Mutating a helical minibinder against a Flavobacterium DUF4296 protein

The target is a DUF4296 domain-containing protein from Flavobacterium. Its site consists mostly of loops, with some helical residues alongside, and mixes nonpolar side chains, glycines and a few charges.

The target sequence, possibly one domain of the protein: MKTIMSFLFVLVLSISSYAQEKNITPQNKLQADIKNGTVTLYVLSGIVSSATPADKGFLEKYNVKYHDFGCVIPENIDYYREYNLLVLQYLKKKFGTKWEKDVRKNILGSKEWKTKK

The starting binder, 80 residues long: SKEEEEIARLAKEAVKLAEKKGDEYIRKVRESLSDENFGKLLRKAVRNYLIYKEEMGEDEVDPEELRLFVRREFEQVMAQ

Modelled complex:
């Protein structure tokens, strides 16, 4: 049991180190973005922009901005989906659920967010 | 495979719709590439569209939306 747990822990650390060599982990990115005031929700709007009138208030109330990939599929889409889900957890912890009525519906991870909560 | 068959079907549908709409960009790209490379690019564009639909949790293909995704992908390649 302990030997197996130690082996799995080393594997997880190795994966994290490999990711940091190429990319910052979603968790570390969020921590830095909170510190710097640059928390971002990544959007895949397709052909037509998904900007809404609520965007200004959302930025002012929660200090979260949007980055829209449009229809350009990012190579590391799983990274941005995980980061977005962490942002949503952060918003829920800090502000409850009132932000949900104002957030854009097409952020990466919106499907997962709806089914897990 | 079933996935390759569906991608091929959607690729044919996208090209047919683009031709019906007079979308010259598809014709220009076809003229600039081998048949093999055109087919590879087209299948990549269809695959990217299906990734987008899965991410959004949408099951149904919209032929006009697919046509525009294919056009956008081709525009990006030709801009190189």
């Amino acid at each position: 049991m302990k030997t197996i747990m130690s082996f799995l822990f080393v594997l997880v650390l190795s994966i994290s180190s490999y990711a940091q060599e190429k990319n910052i982990t979603p968790q570390n990115k969020l921590q830095a973005d909170i510190k710097n005031g640059t928390v971002t929700l990544y959007v895949l709007s397709g052909i037509v922009s998904s900007a809404t009138p609520a965007d200004k208030g959302f930025l002012e109330k929660y200090n979260v901005k949007y980055h829209d990939f449009g229809c350009v599929i990012p190579e590391n889409i799983d990274y941005y989906r995980e980061y977005n889900l962490l942002v949503l957890q952060y918003l829920k912890k800090k502000f409850g659920t009132k932000w949900e009525k104002d957030v854009r519906k097409n952020i990466l991870g919106s499907k997962e967010w709806k089914t897990k909560k | 495979s079933k996935e390759e068959e569906e991608i091929a079907r959607l690729a044919k549908e996208a090209v047919k719709l683009a031709e019906k709409k007079g979308d010259e960009y598809i014709r220009k790209v076809r003229e600039s590439l081998s048949d093999e490379n055109f087919g590879k690019l087209l299948r990549k564009a269809v695959r990217n569209y299906l990734i987008y639909k899965e991410e959004m949790g949408e099951d149904e293909v919209d032929p006009e939306e697919l046509r525009l995704f294919v056009r956008r992908e081709f525009e990006q390649v030709m801009a190189q």

All structures and outcomes here are computed, and none has been checked by experiment. Each round mutates the reference, meaning the best design so far, and is judged against it.

Round 1 makes Leu68Trp in the binder's fourth helix. The starting design has no reliable placement on the target, so Leu68 has no assignable partners. The result is a predicted loss. With the larger aromatic side chain the placement is still uncertain, leaving no contacts to explain why.

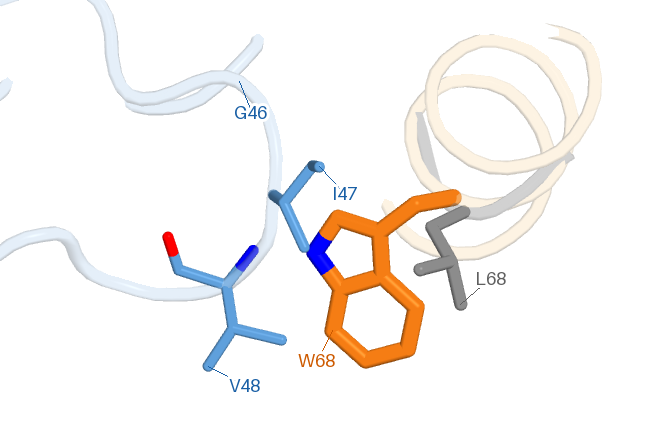
Leu68Trp near target Gly46, Ile47 and Val48, with the old binder laid onto the new pose, the old side chain gray, the new one orange and target residues blue. Throughout, dashed lines are the polar contacts of just the one model drawn; a bond that most other predictions lack is treated as absent in the text.

Round 2 tries Arg72Tyr a turn along the same helix, again without known partners. The prediction is essentially unchanged. Trading a positive charge for an aromatic ring does not settle the binder.

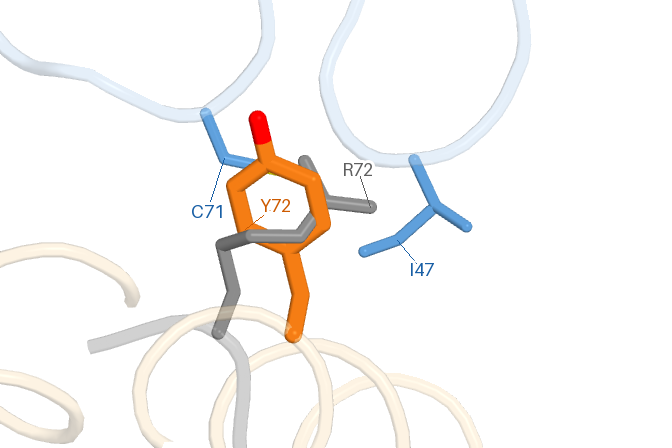
Arg72Tyr beside target Ile47 and Cys71.

Round 3 combines Asn48Tyr, Ile51Phe and Met56Asn in helix 3, whose contacts are equally undefined. The variant comes out behind in the prediction. It docks no more convincingly, and the mutations cannot be judged separately.

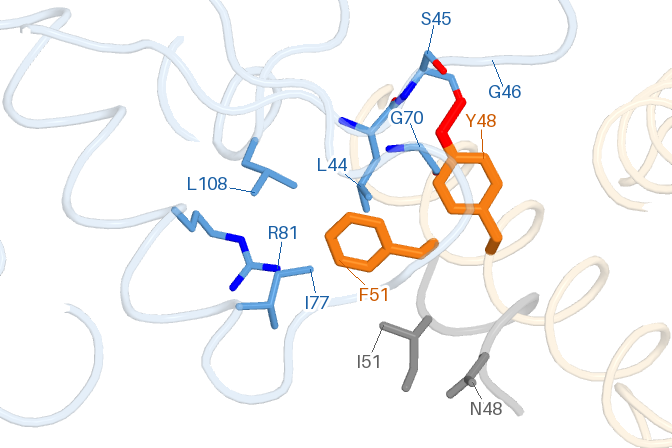
Ile51Phe and Asn48Tyr with target residues including Leu44, Ile77, Arg81 and Leu108.

Round 4 joins Glu55Asp in helix 3 to Leu68Val and Arg72Tyr in helix 4, all at positions without established contacts. A predicted loss follows. The complex stays unresolved, and so does the cause.

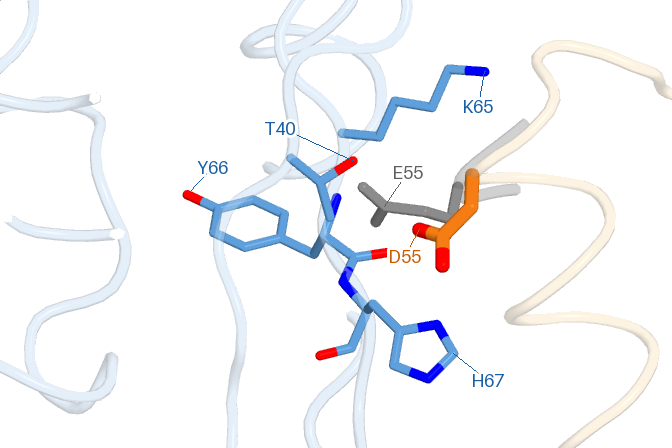
Glu55Asp near target Thr40, Lys65, Tyr66 and His67, with the old binder laid onto the new pose.

Round 5 makes Tyr52His, replacing a helix 3 tyrosine whose partners are unknown. This falls behind in the prediction. The smaller, more polar ring yields no dependable geometry to interpret.

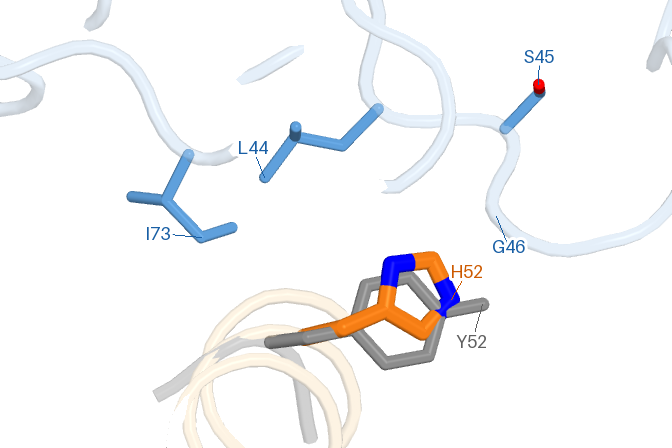
Tyr52His with target Leu44, Ser45, Gly46 and Ile73.

Round 6 puts Asn48Tyr and Tyr52Met in helix 3 and Arg72Phe in helix 4 of the still unplaced starting design. Together they give a predicted loss. The variant has no trustworthy interface either, so I cannot offer a reason.

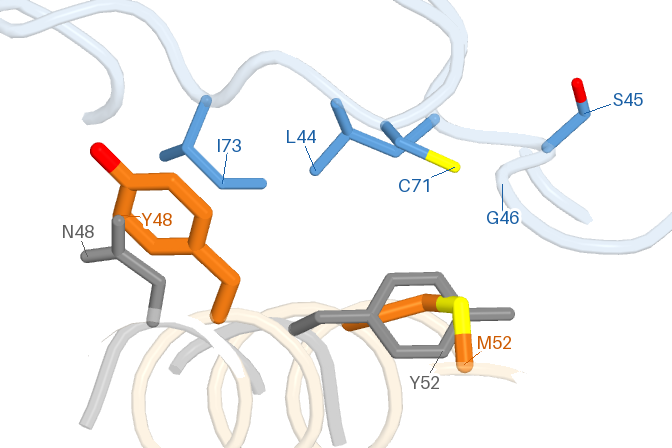
Asn48Tyr and Tyr52Met with target Leu44, Ser45, Gly46, Cys71 and Ile73.

Round 7 introduces Leu17Glu in helix 1, Lys28Ile in helix 2 and Phe69Tyr in helix 4, with no prior contacts to go on. The predicted gain is large, and this becomes the reference, carrying all three mutations forward. The binder now has a defined seat. Its Tyr69 lies against target Gly46, Ile47 and Cys71 and hydrogen bonds to the Cys71 backbone, while its Glu17 and Ile28 make no consistent target contact. Loops often leave backbone groups free for pairing, so the added hydroxyl plausibly anchors the ring, though this round alone cannot separate the mutations.

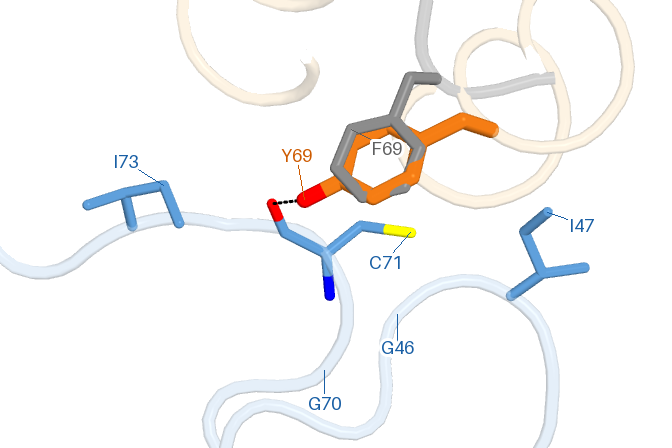
Phe69Tyr among target Gly46, Ile47, Gly70, Cys71 and Ile73.

Round 8 makes Leu68Met, where the binder's leucine now rests on target Ile47. The variant comes out far behind in the prediction and loses its defined placement. Methionine is also nonpolar, so the branched, less flexible shape of leucine probably matters.

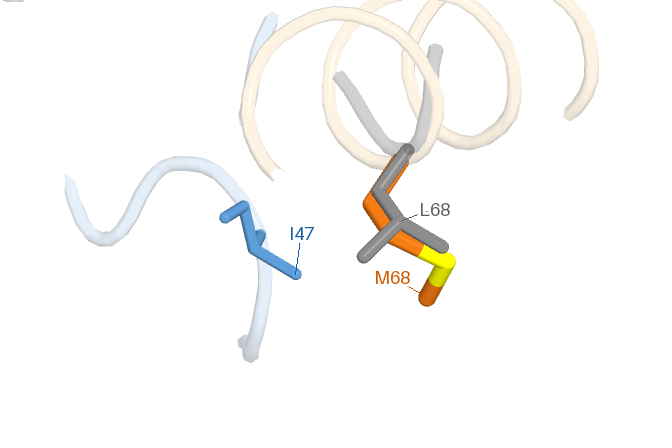
Leu68Met next to target Ile47.

Round 9 reverses a charge with Glu6Arg, at a helix 1 position that has no regular target partner. The prediction stays about level and the reference stands. The arginine does not engage the target either, which likely explains the indifference.

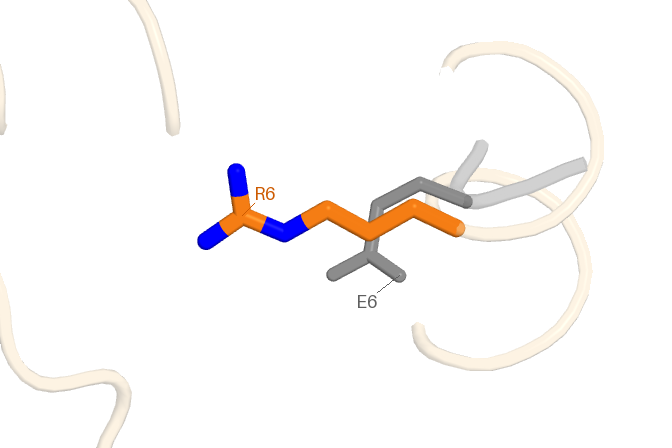
Glu6Arg, with no target residue near enough to draw.

Round 10 combines Lys2Ser and Lys21Glu with Leu68Met. The helix 1 lysines lie outside the interface, whereas the leucine touches target Ile47. There is a large predicted loss, and the docking becomes unreliable. Leu68Met did as much alone, so the other mutations need not be involved.

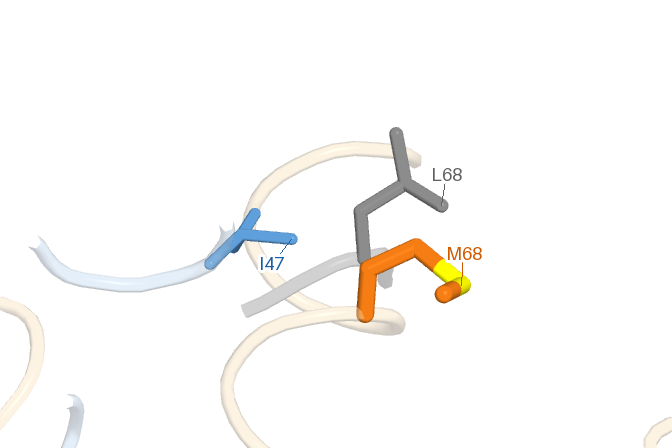
Leu68Met in the combined variant, with target Ile47.

Round 11 makes Ala14Leu, enlarging a helix 1 residue with no persistent target contact. Neither a clear gain nor a loss is predicted, and the mutation is not kept. The leucine also stays off the interface. Binder Glu73 stops packing against target Val72, apparently at little cost.

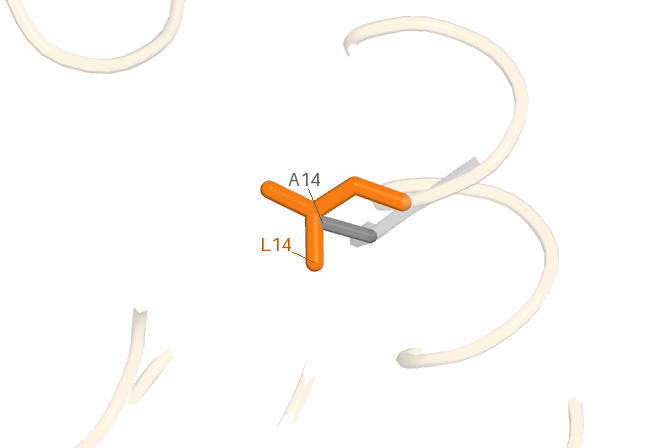
Ala14Leu, with no target residue within drawing range.

Round 12 tries Val77Phe in helix 4, where the valine only grazes target Val72. This lands far behind in the prediction, with no settled binding mode. A light contact need not mean spare room, and the ring may be too bulky here.

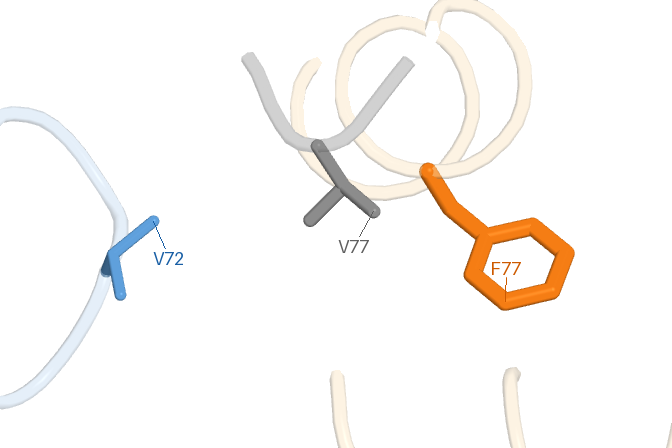
Val77Phe beside target Val72.

Round 13 makes Tyr69Phe, removing the hydroxyl from the residue that meets target Gly46 and Ile47 and bonds to the Cys71 backbone. The predicted loss is large, and the binder's position is again uncertain. Because binder Glu17 and Ile28 remain, this isolates the hydroxyl as necessary to the gain of round 7, most likely through its hydrogen bond.

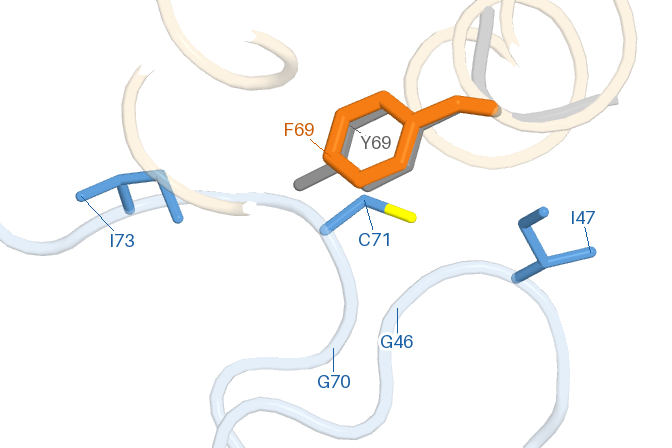
Tyr69Phe among target Gly46, Ile47, Gly70, Cys71 and Ile73.

Round 14 combines Glu55Arg, Glu73Asp and Val77Ala. On the target, the binder's Glu55 touches Leu44 and Leu108, forms a salt bridge with Arg81, bonds to the Gly109 backbone and sits near the like-charged Glu112. Binder Glu73 lies on target Cys71 and Val72, and binder Val77 brushes the latter. The variant comes out far behind in the prediction, without a credible docking. Placing a positive charge by target Arg81 is my main suspect, but shortening the other side chains may also contribute.

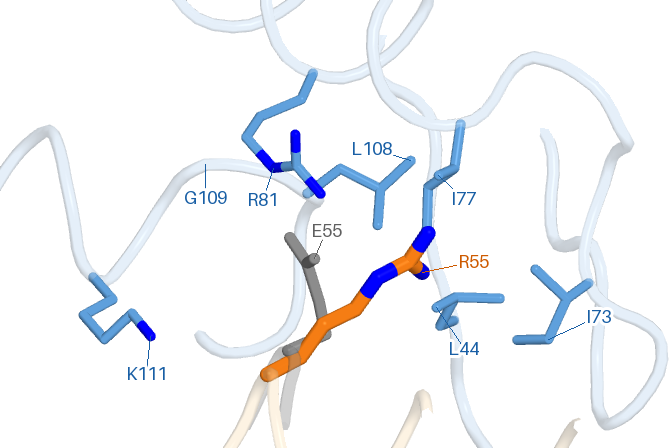
Glu55Arg with target residues including Leu44, Arg81, Leu108 and Gly109, the variant laid onto the earlier design's pose.

Round 15 makes Arg72Ser in helix 4. The arginine hydrogen bonds to the backbone of target Gly46 and Ile47 and lies along Ile47 and Cys71. The outcome is a predicted loss. Serine only skims Ile47 and Cys71, and binder Leu68 loses its packing on Ile47 too. Serine is presumably too short to supply both arginine's nonpolar stalk and its reach to the backbone.

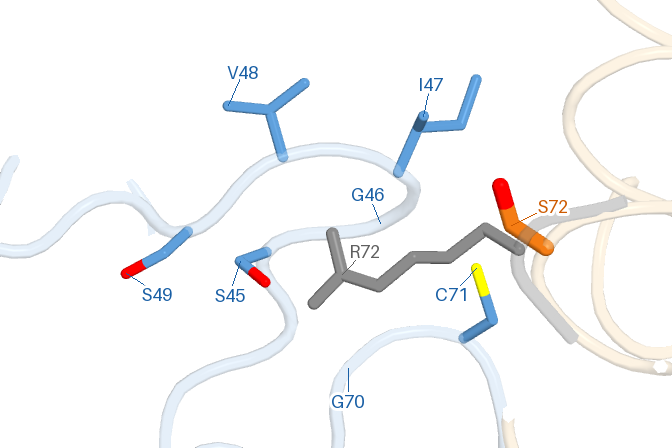
Arg72Ser with target residues including Gly46, Ile47 and Cys71.

Round 16 makes Glu73Phe in helix 4, where the glutamate rests against target Cys71 and Val72. It comes out far ahead in the prediction and becomes the reference. Phenylalanine touches the same residues, and probably suits this nonpolar patch better than a carboxylate, which is costly to shield from water. Elsewhere, binder Asn48 gains a hydrogen bond to the backbone of target Ile73. The backbone bond from binder Glu54 to target Lys111 goes, as does the contact of binder Tyr69 with target Gly46.

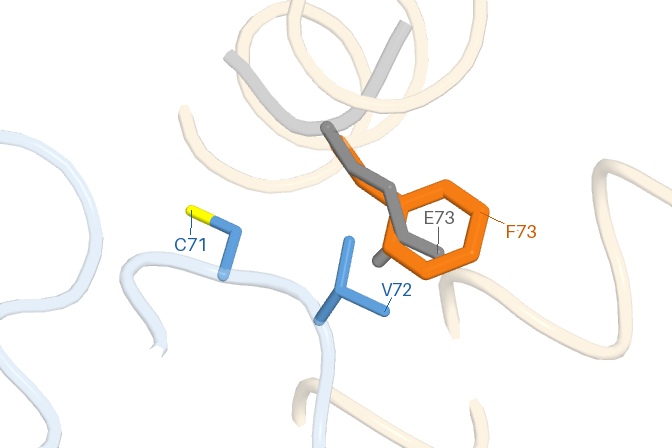
Glu73Phe beside target Cys71 and Val72.

Round 17 tries Tyr69Leu, where the tyrosine sits on target Ile47 and Cys71 and bonds to the latter's backbone. A large predicted loss results. Leucine scarcely reaches Ile47, and the binder shifts. Its Ala45, Tyr49 and Ile51 pick up target Cys71, Ile47 and Leu44 respectively, while its Asn48 loses the bond to target Ile73 and its Ile51 the packing there. Binder Glu55 also moves away from target Glu112. As with phenylalanine, a purely nonpolar side chain seems unable to anchor this position.

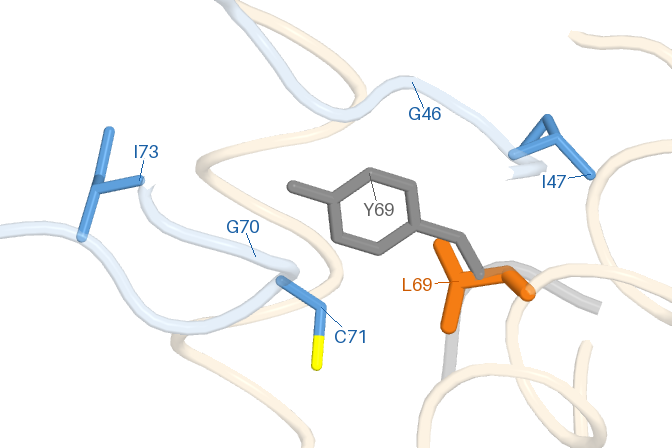
Tyr69Leu among target Gly46, Ile47, Gly70, Cys71 and Ile73.

Round 18 brings Tyr52Arg and Glu54Lys to helix 3 and Gly57Arg to the following loop. The tyrosine covers target Leu44 and Gly46, and the other two lightly touch target Lys111. The prediction puts the variant far behind, with no reliable placement. Lost aromatic packing and added positive charge near Lys111 are both plausible causes that cannot be told apart here.

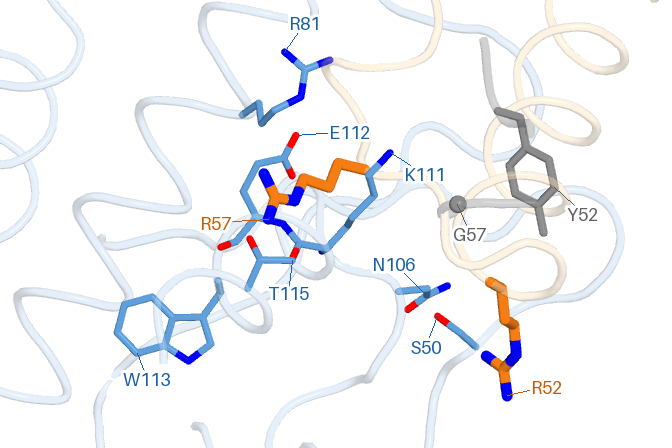
Tyr52Arg and Gly57Arg with target residues including Arg81, Asn106, Lys111 and Glu112, the variant laid onto the earlier design's pose.

The best design overall is that of round 16, carrying Leu17Glu, Lys28Ile, Phe69Tyr and Glu73Phe. It comes out far ahead of the start in the prediction, with a confidently modelled interface.

Its sequence: SKEEEEIARLAKEAVKEAEKKGDEYIRIVRESLSDENFGKLLRKAVRNYLIYKEEMGEDEVDPEELRLYVRRFFEQVMAQ

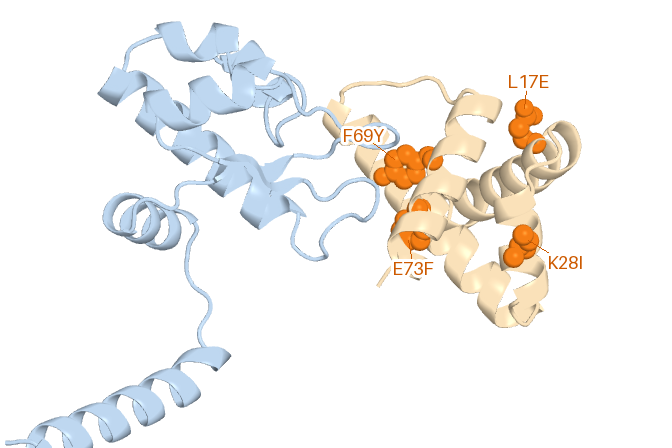
The whole final complex, with the target pale blue, the binder pale orange and side chains that differ from the start as orange spheres.

The predictions favor a binder that covers the target's nonpolar loop residues while hydrogen bonding to their backbone. On binder helix 4, that means tyrosine at 69 for the Cys71 backbone, phenylalanine at 73 over Cys71 and Val72, leucine at 68 against Ile47, and a long arginine at 72 reaching the Ile47 backbone. Binder Gln76, never mutated, adds bonds to the backbone of target Phe69 and Cys71.

Helix 3 supplies the rest, though its preferences rest mainly on modelled contacts. Binder Asn48 and Ile51 meet target Ile73, the ring of binder Tyr52 covers target Leu44 and Gly46, the acidic binder Glu55 pairs with target Arg81, and binder Met56 touches target Asn106.

On the binder, the predictions argue against losing the hydroxyl at 69, and against methionine at 68, serine at 72 or phenylalanine at 77. Less certainly, since those mutations came in groups, they also disfavor added positive charge around the end of helix 3, facing target Arg81 and Lys111.